# A helical minibinder against a Parabacteroides DUF6633 protein

The surface we are covering is mostly helical, edged by loops, and mixes aromatic and aliphatic side chains with polar and charged ones. It belongs to a DUF6633 family protein from Parabacteroides, and a 94-residue minibinder lies across it with its second and third helices. Every structure here is a prediction, and every change in binding comes from a computer's assessment of those structures, not from an experiment.

Target sequence: MERSFKGNAPSLALLGETYPDEQVNTWIIAQLMDLYKFAGVKEKPTFQQVLELSVMIRVEYYYLKASELLLFFFKLKTGEYGTFYGVVDPMVIMSALIEFKAYRKRQLEKYDREEQERQREKRYEKQDKNSVPFPDHLEFLKKIMESESS

Starting binder: MSELEKIFEKYEEEFMEELERILEENKTNPELAKELEKEAKDQFDGLKELIYMIAEDYGLSEEEKLKLARKIMRGFMATNLDLIALIIKEDKEQ

Predicted structure:
Amino acid sequence: MERSFKGNAPSLALLGETYPDEQVNTWIIAQLMDLYKFAGVKEKPTFQQVLELSVMIRVEYYYLKASELLLFFFKLKTGEYGTFYGVVDPMVIMSALIEFKAYRKRQLEKYDREEQERQREKRYEKQDKNSVPFPDHLEFLKKIMESESS
Amino acid sequence: MSELEKIFEKYEEEFMEELERILEENKTNPELAKELEKEAKDQFDGLKELIYMIAEDYGLSEEEKLKLARKIMRGFMATNLDLIALIIKEDKEQ
């Protein structure tokens, strides 16, 4: 759970810098299709409806990490944002995202408080030169994309 | 078996083989590995349904279905394998 918010997964925006928008949308659509199957909808959505919803999510929530969006779908399937009655309405999904955003803000503030407390304790320990730089996952993704130019 | 189903099997098999290689190389926890494989299969089922949905909604010819399936499946593989590799790397670092 903390790794969903603090881990190295790229945001949807960073994915869009590495992959074409269609591939990012396709990944989101796969999550939506899994949700529709889980909810047991009787009337399947049209492709236009699913595509439009995926674009709304990608554009409105560009700052979410892929791991955070996966956590959102998990919470949605476990009923934390209500139950489905054989229909998955886009407005229900978008309303649940608003609640998830509020939850995310509370979790990030909680982790920031805990990190500030850890940093305060470290100041009493006379910190040394042994810090290791954090690897940049964006550079990792860029290198992979460039090596697959064929 | 239709040509479309052959494409589905080809890409799913290729993806699961590459996923298993990544899981073995990183000595991934067996419970996590099982969960990732299940999620991958569920997501592939979603992609198959997406392809059927587009084909039905737009009345695609057989050739158009095959082209669509290859493009969607290849794009999904590239994106999802990279995300899984990052998730496994984070878990290994504890």

At the outset, binder helix 2 runs past the target's Ala30, Met33 and Phe47, while helix 3 crosses Tyr19, Gln23 and Trp27 toward the loop around Pro10. Each mutant is compared with the parent sequence, meaning the best design so far.

## The two contact helices

We begin on helix 3 with A78E, which is predicted to strengthen binding. Ala78 hydrogen-bonds to the target's Tyr19 through its backbone, whereas the glutamate only grazes Tyr19 and Gln23. Elsewhere, binder Gln43 gains a hydrogen bond to target Gln31. The local contacts do not explain the gain, but Glu78 joins the parent sequence.

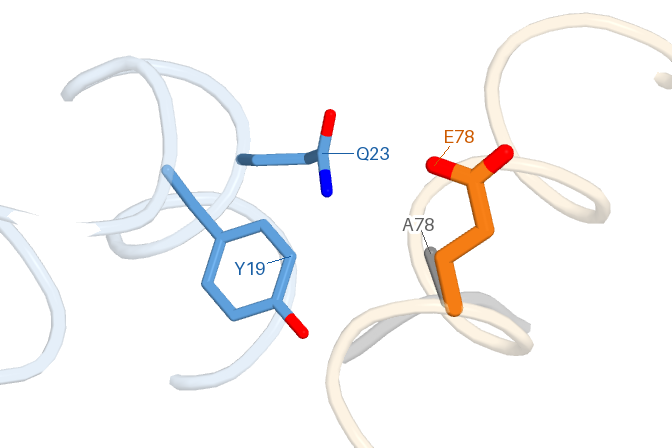
A78E beside target Tyr19 and Gln23, with the old side chain in gray, the new one in orange and target residues in blue. These views use one predicted model apiece and draw its polar contacts as dashes; the text follows the consensus of the predictions, so the two can differ.

On helix 2, L47M with M53L is predicted to be neutral. Met47 keeps the contact with target Ala30 and adds Thr26, while Leu53 retains only Met33 from the broad patch that Met53 covers. Gains and losses may cancel, and the parent sequence stays.

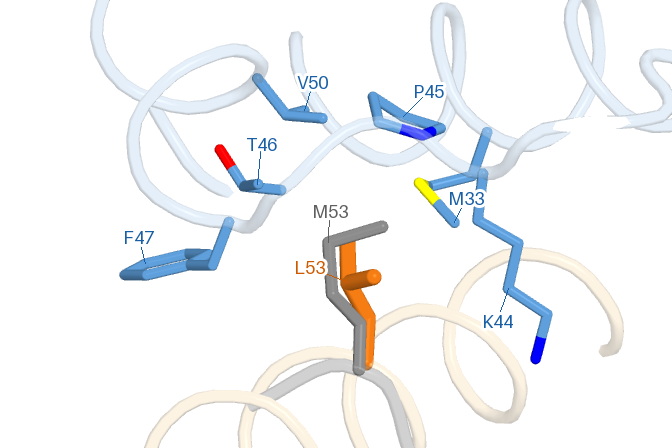
M53L near target Met33, Phe47 and Val50, with the old binder laid onto the new pose.

With E90L, computed binding goes down. Glu90, on helix 3, hydrogen-bonds to the backbone of target Asn8 and Ala9, which a leucine side chain cannot do. The mutant has no reliable placement, so that explanation is an inference, and we keep the glutamate.

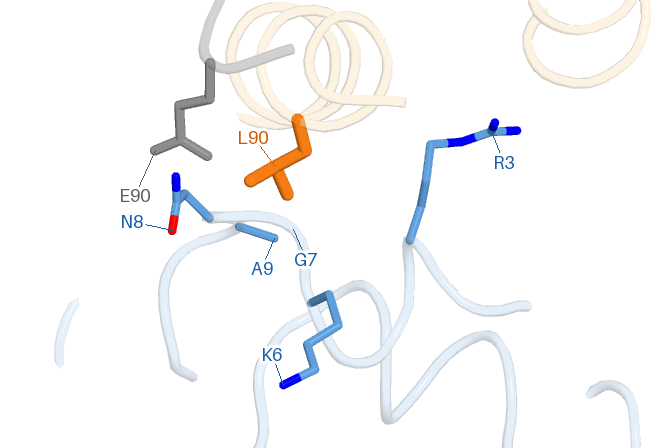
E90L near target Asn8 and Ala9, with the mutant laid onto the earlier design's pose.

M53Y is predicted to weaken binding. The flexible Met53 nestles among the target's Met33, Pro45, Thr46, Phe47 and Val50. The mutant's pose is uncertain, but a rigid ring with a polar tip may fit this spot less readily than methionine or leucine. Met53 remains.

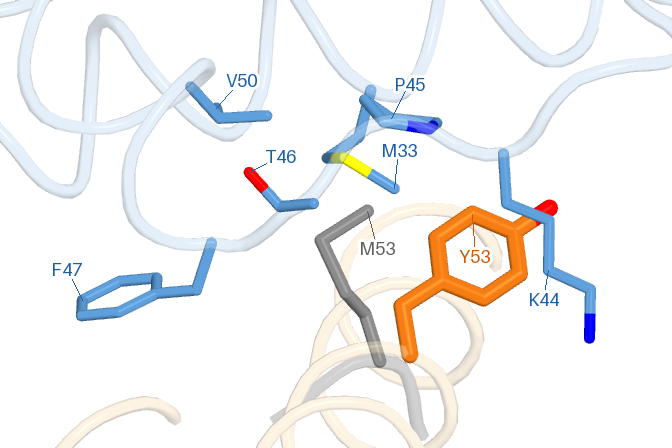
M53Y among target Met33, Pro45, Thr46, Phe47 and Val50.

Combining L32P, L47F and E78H gives a predicted loss, with no dependable pose. Binder Leu32 has no lasting target contact, but proline there could disrupt helix 2. Phenylalanine might also crowd target Ala30, and histidine removes the negative charge near Tyr19. We cannot separate these effects, and none of the substitutions is kept.

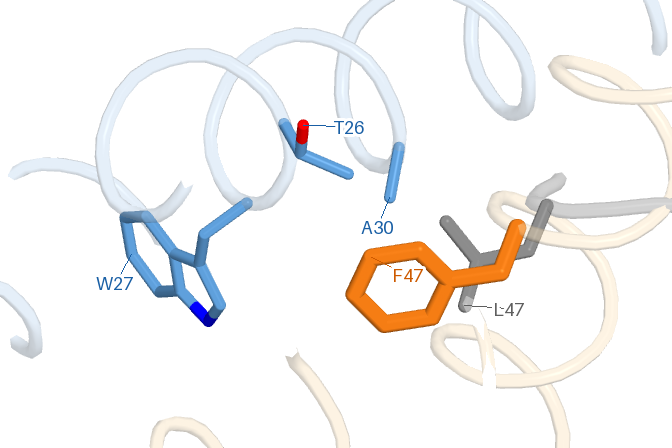
L47F near target Thr26, Trp27 and Ala30, with the mutant laid onto the earlier design's pose.

The pair Q43M and G75N is predicted to be deleterious. In the parent sequence, Gln43 hydrogen-bonds to target Gln31, and the backbone of Gly75 to target Gln23. Methionine gives up the polar amide, and asparagine adds bulk at a close approach. Either might matter, but the mutant cannot be placed with confidence, and we set it aside.

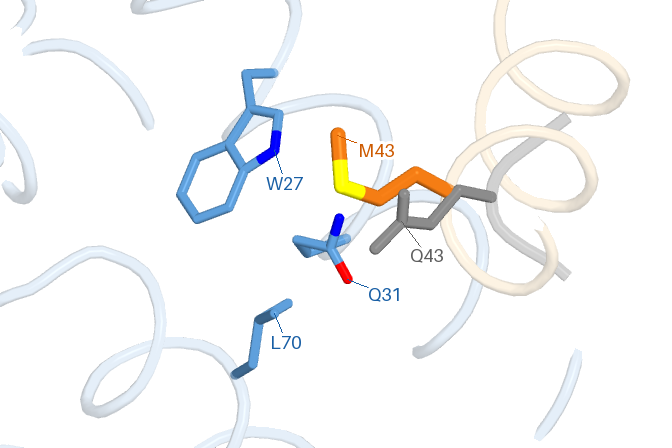
Q43M near target Trp27, Gln31 and Leu70.

For D45E with L50V, computed binding falls sharply and the pose becomes unreliable. Binder Asp45 only brushes target Lys37 in the parent sequence, while Leu50 rests against Ile29 and Phe47. Valine is shorter and less suited to helices, so lost packing is plausible, although neither substitution is tested alone. Both are dropped.

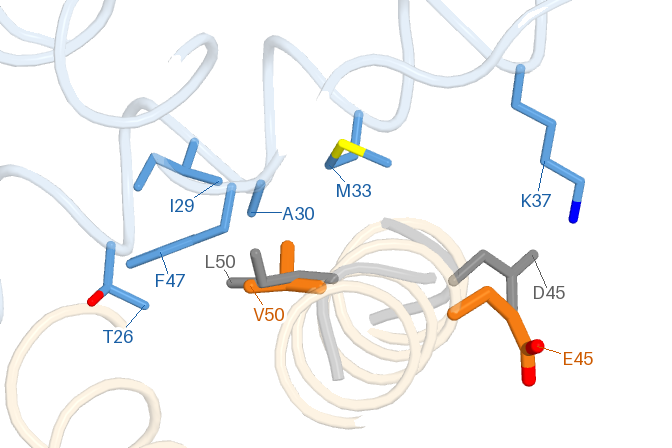
L50V and D45E near target Ile29, Met33, Lys37 and Phe47.

## Around the target's Tyr19 and Trp27

N80Q with D82H, both on helix 3, is predicted to be beneficial. Asn80 makes only slight contact with target Trp27 in the parent sequence, and the longer glutamine forms a hydrogen bond to it. His82 preserves the aspartate's hydrogen bond to Tyr19 and also meets Leu141. The whole pose shifts, bringing binder Leu50 against Met33 and letting Glu78 bond to Gln23, so the gain may be widely distributed. We carry both substitutions forward.

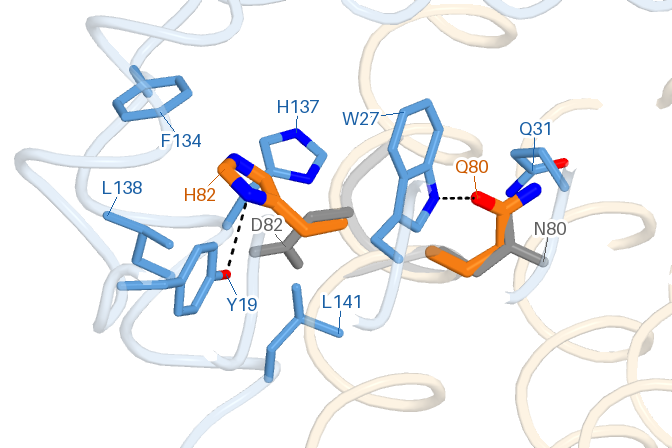
D82H and N80Q near target Tyr19, Trp27 and Leu141, with the old binder laid onto the new pose.

Computed binding goes up with D42N and T79V. Binder Asp42 sits close to the target's Asp34, and a neutral asparagine presumably relieves that repulsion. Val79 gives up the threonine's hydrogen bond to Gln23 but lies against Tyr19, Gln23 and Trp27, an aromatic setting that suits a nonpolar side chain. Either could contribute, and both enter the parent sequence.

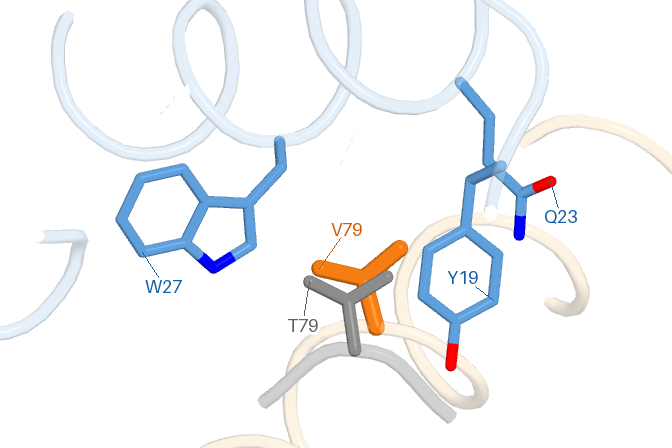
T79V beside target Tyr19, Gln23 and Trp27.

## Helix 2 and the patch around target Phe47

L47E, E49S and Y58I together bring a large predicted loss, with no trustworthy pose. The first substitution puts a charge where leucine touches target Ala30. The second shortens a side chain lying loosely by Met33 and Lys44, and the third removes an aromatic partner of Phe47. Burying a charge could be costly, but the cause is unresolved, and the parent sequence is unchanged.

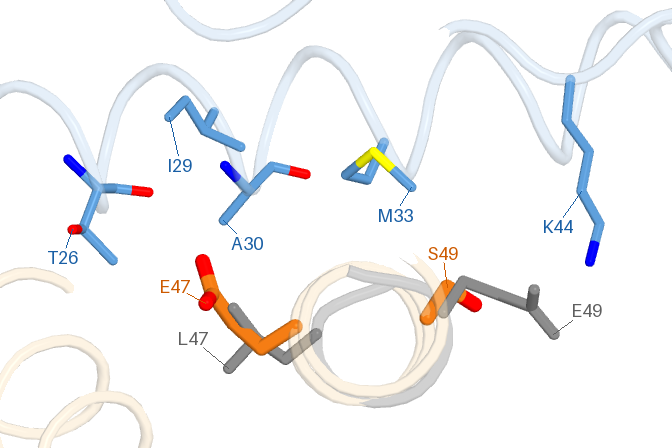
L47E and E49S near target Ala30, Met33 and Lys44, with the mutant laid onto the earlier design's pose.

The mutant carrying L36D, L47A and L50F is predicted to strengthen binding. Binder position 36 has no persistent target contact before or after. Ala47 largely withdraws from Ala30, while Phe50 keeps Ile29 and Phe47 and trades Met33 for Thr26. The small residue may make room for the large one a helical turn away. All three are retained, even though binder Asp45 loses a salt bridge to Lys37.

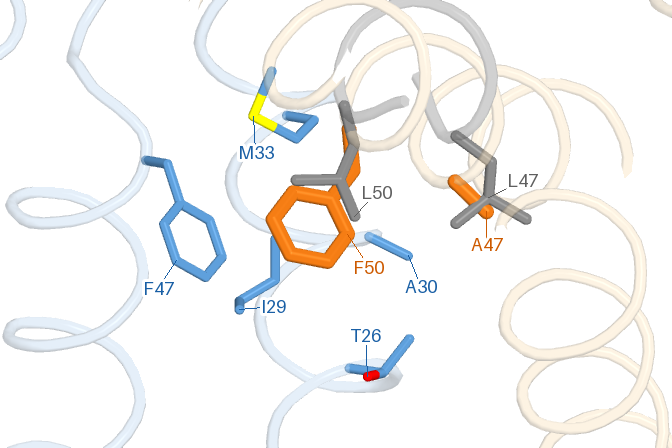
L50F and L47A near target Thr26, Ile29, Ala30 and Phe47.

## The target's N-terminal loop and neighboring sites

Shrinking two helix 3 residues, through L83V and L86G, yields a predicted gain. Val83 still contacts target Pro10, Trp27 and Ala66, though no longer Leu15. Leu86 only skims Pro10, whereas Gly86 makes a backbone-to-backbone hydrogen bond with Asn8, suggesting that less bulk lets the helix approach the loop. Salt bridges also appear from binder Asp36 to target Arg3 and from binder Glu49 to target Lys37. This becomes the parent sequence.

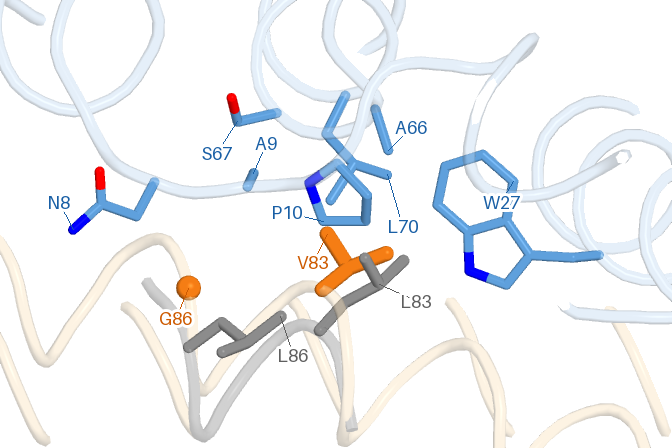
L83V and L86G near target Asn8, Pro10, Trp27 and Ala66.

Q80L leaves computed binding about the same. The leucine loses the hydrogen bond to target Trp27, but binder Gln43 now bonds to Trp27 and Gln31 and touches Leu70, perhaps compensating. We keep Gln80.

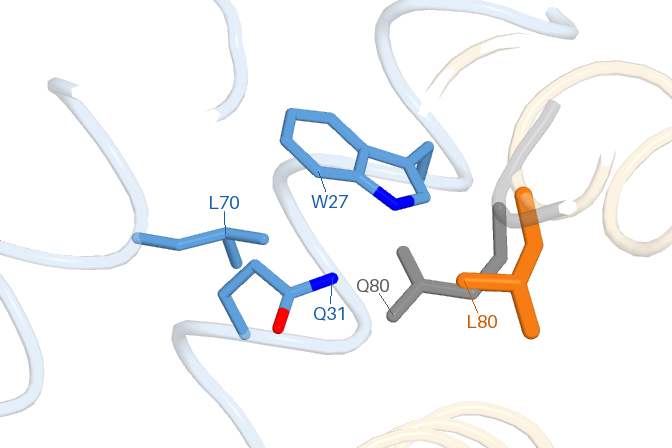
Q80L near target Trp27, Gln31 and Leu70.

F50L, M53L and D91A are together predicted to be neutral. Both leucines still reach target Phe47, although Leu50 loses Thr26, and Leu53 loses Thr46 and Val50. Ala91 leaves Arg3, while binder Ile72 picks up Thr26. Phenylalanine at binder position 50 therefore seems dispensable in this setting, but the parent sequence stands.

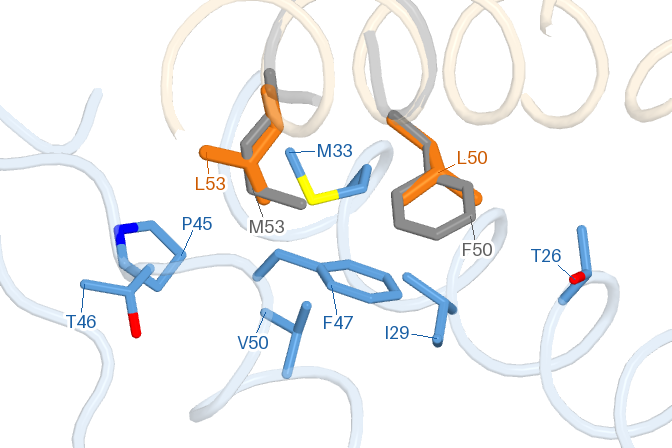
M53L and F50L near target Thr26, Ile29, Met33 and Phe47.

With I87V, there is no appreciable predicted change. Valine keeps the isoleucine's contact with target Arg3 and loses Ser67, which apparently contributes little. Ile87 stays.

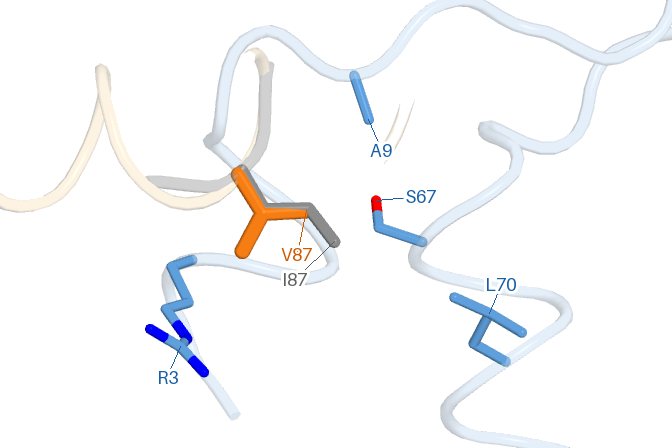
I87V near target Arg3 and Ser67.

## The interface as a whole

The best design carries L36D, D42N, L47A, L50F, A78E, T79V, N80Q, D82H, L83V and L86G. It is predicted to bind far more strongly than the starting binder, and its interface is modelled with confidence.

Final binder: MSELEKIFEKYEEEFMEELERILEENKTNPELAKEDEKEAKNQFDGAKEFIYMIAEDYGLSEEEKLKLARKIMRGFMEVQLHVIAGIIKEDKEQ

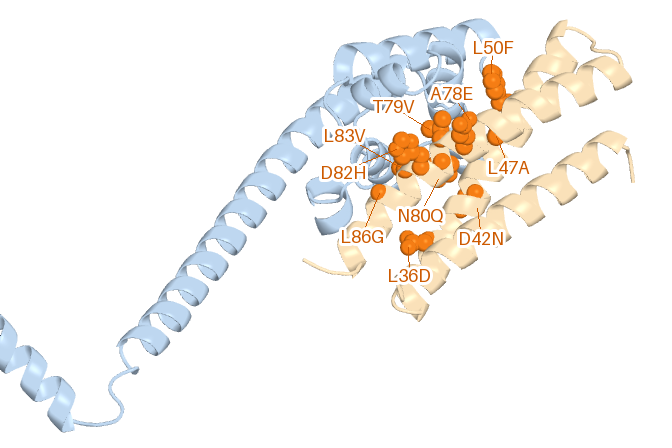
The final complex, with the target in pale blue, the binder in pale orange and side chains that differ from the start as orange spheres.

So what does this target want? On binder helix 2, the predictions favor a hydrophobic face against target Ile29, Met33 and Phe47: phenylalanine or leucine at 50 and methionine or leucine at 53, supported by Ile54 and Tyr58. Alanine at 47 accompanies Phe50 well. Around that face, they favor a neutral residue opposite target Asp34 and acidic ones opposite Arg3 and Lys37.

On helix 3, they favor compact nonpolar residues at 79 and 83 against target Trp27, and polar Glu78 and His82 beside Tyr19. The target's N-terminal loop is matched by glycine at 86 and a hydrogen-bonding glutamate at 90, while positions 80 and 87 allow some latitude. Much of this rests on substitutions made in groups.

The clearest substitutions to avoid are tyrosine at 53 and leucine at 90, each predicted to weaken binding on its own. Valine at 50, a charge at 47 and proline within helix 2 also deserve caution, though each appears only alongside other changes.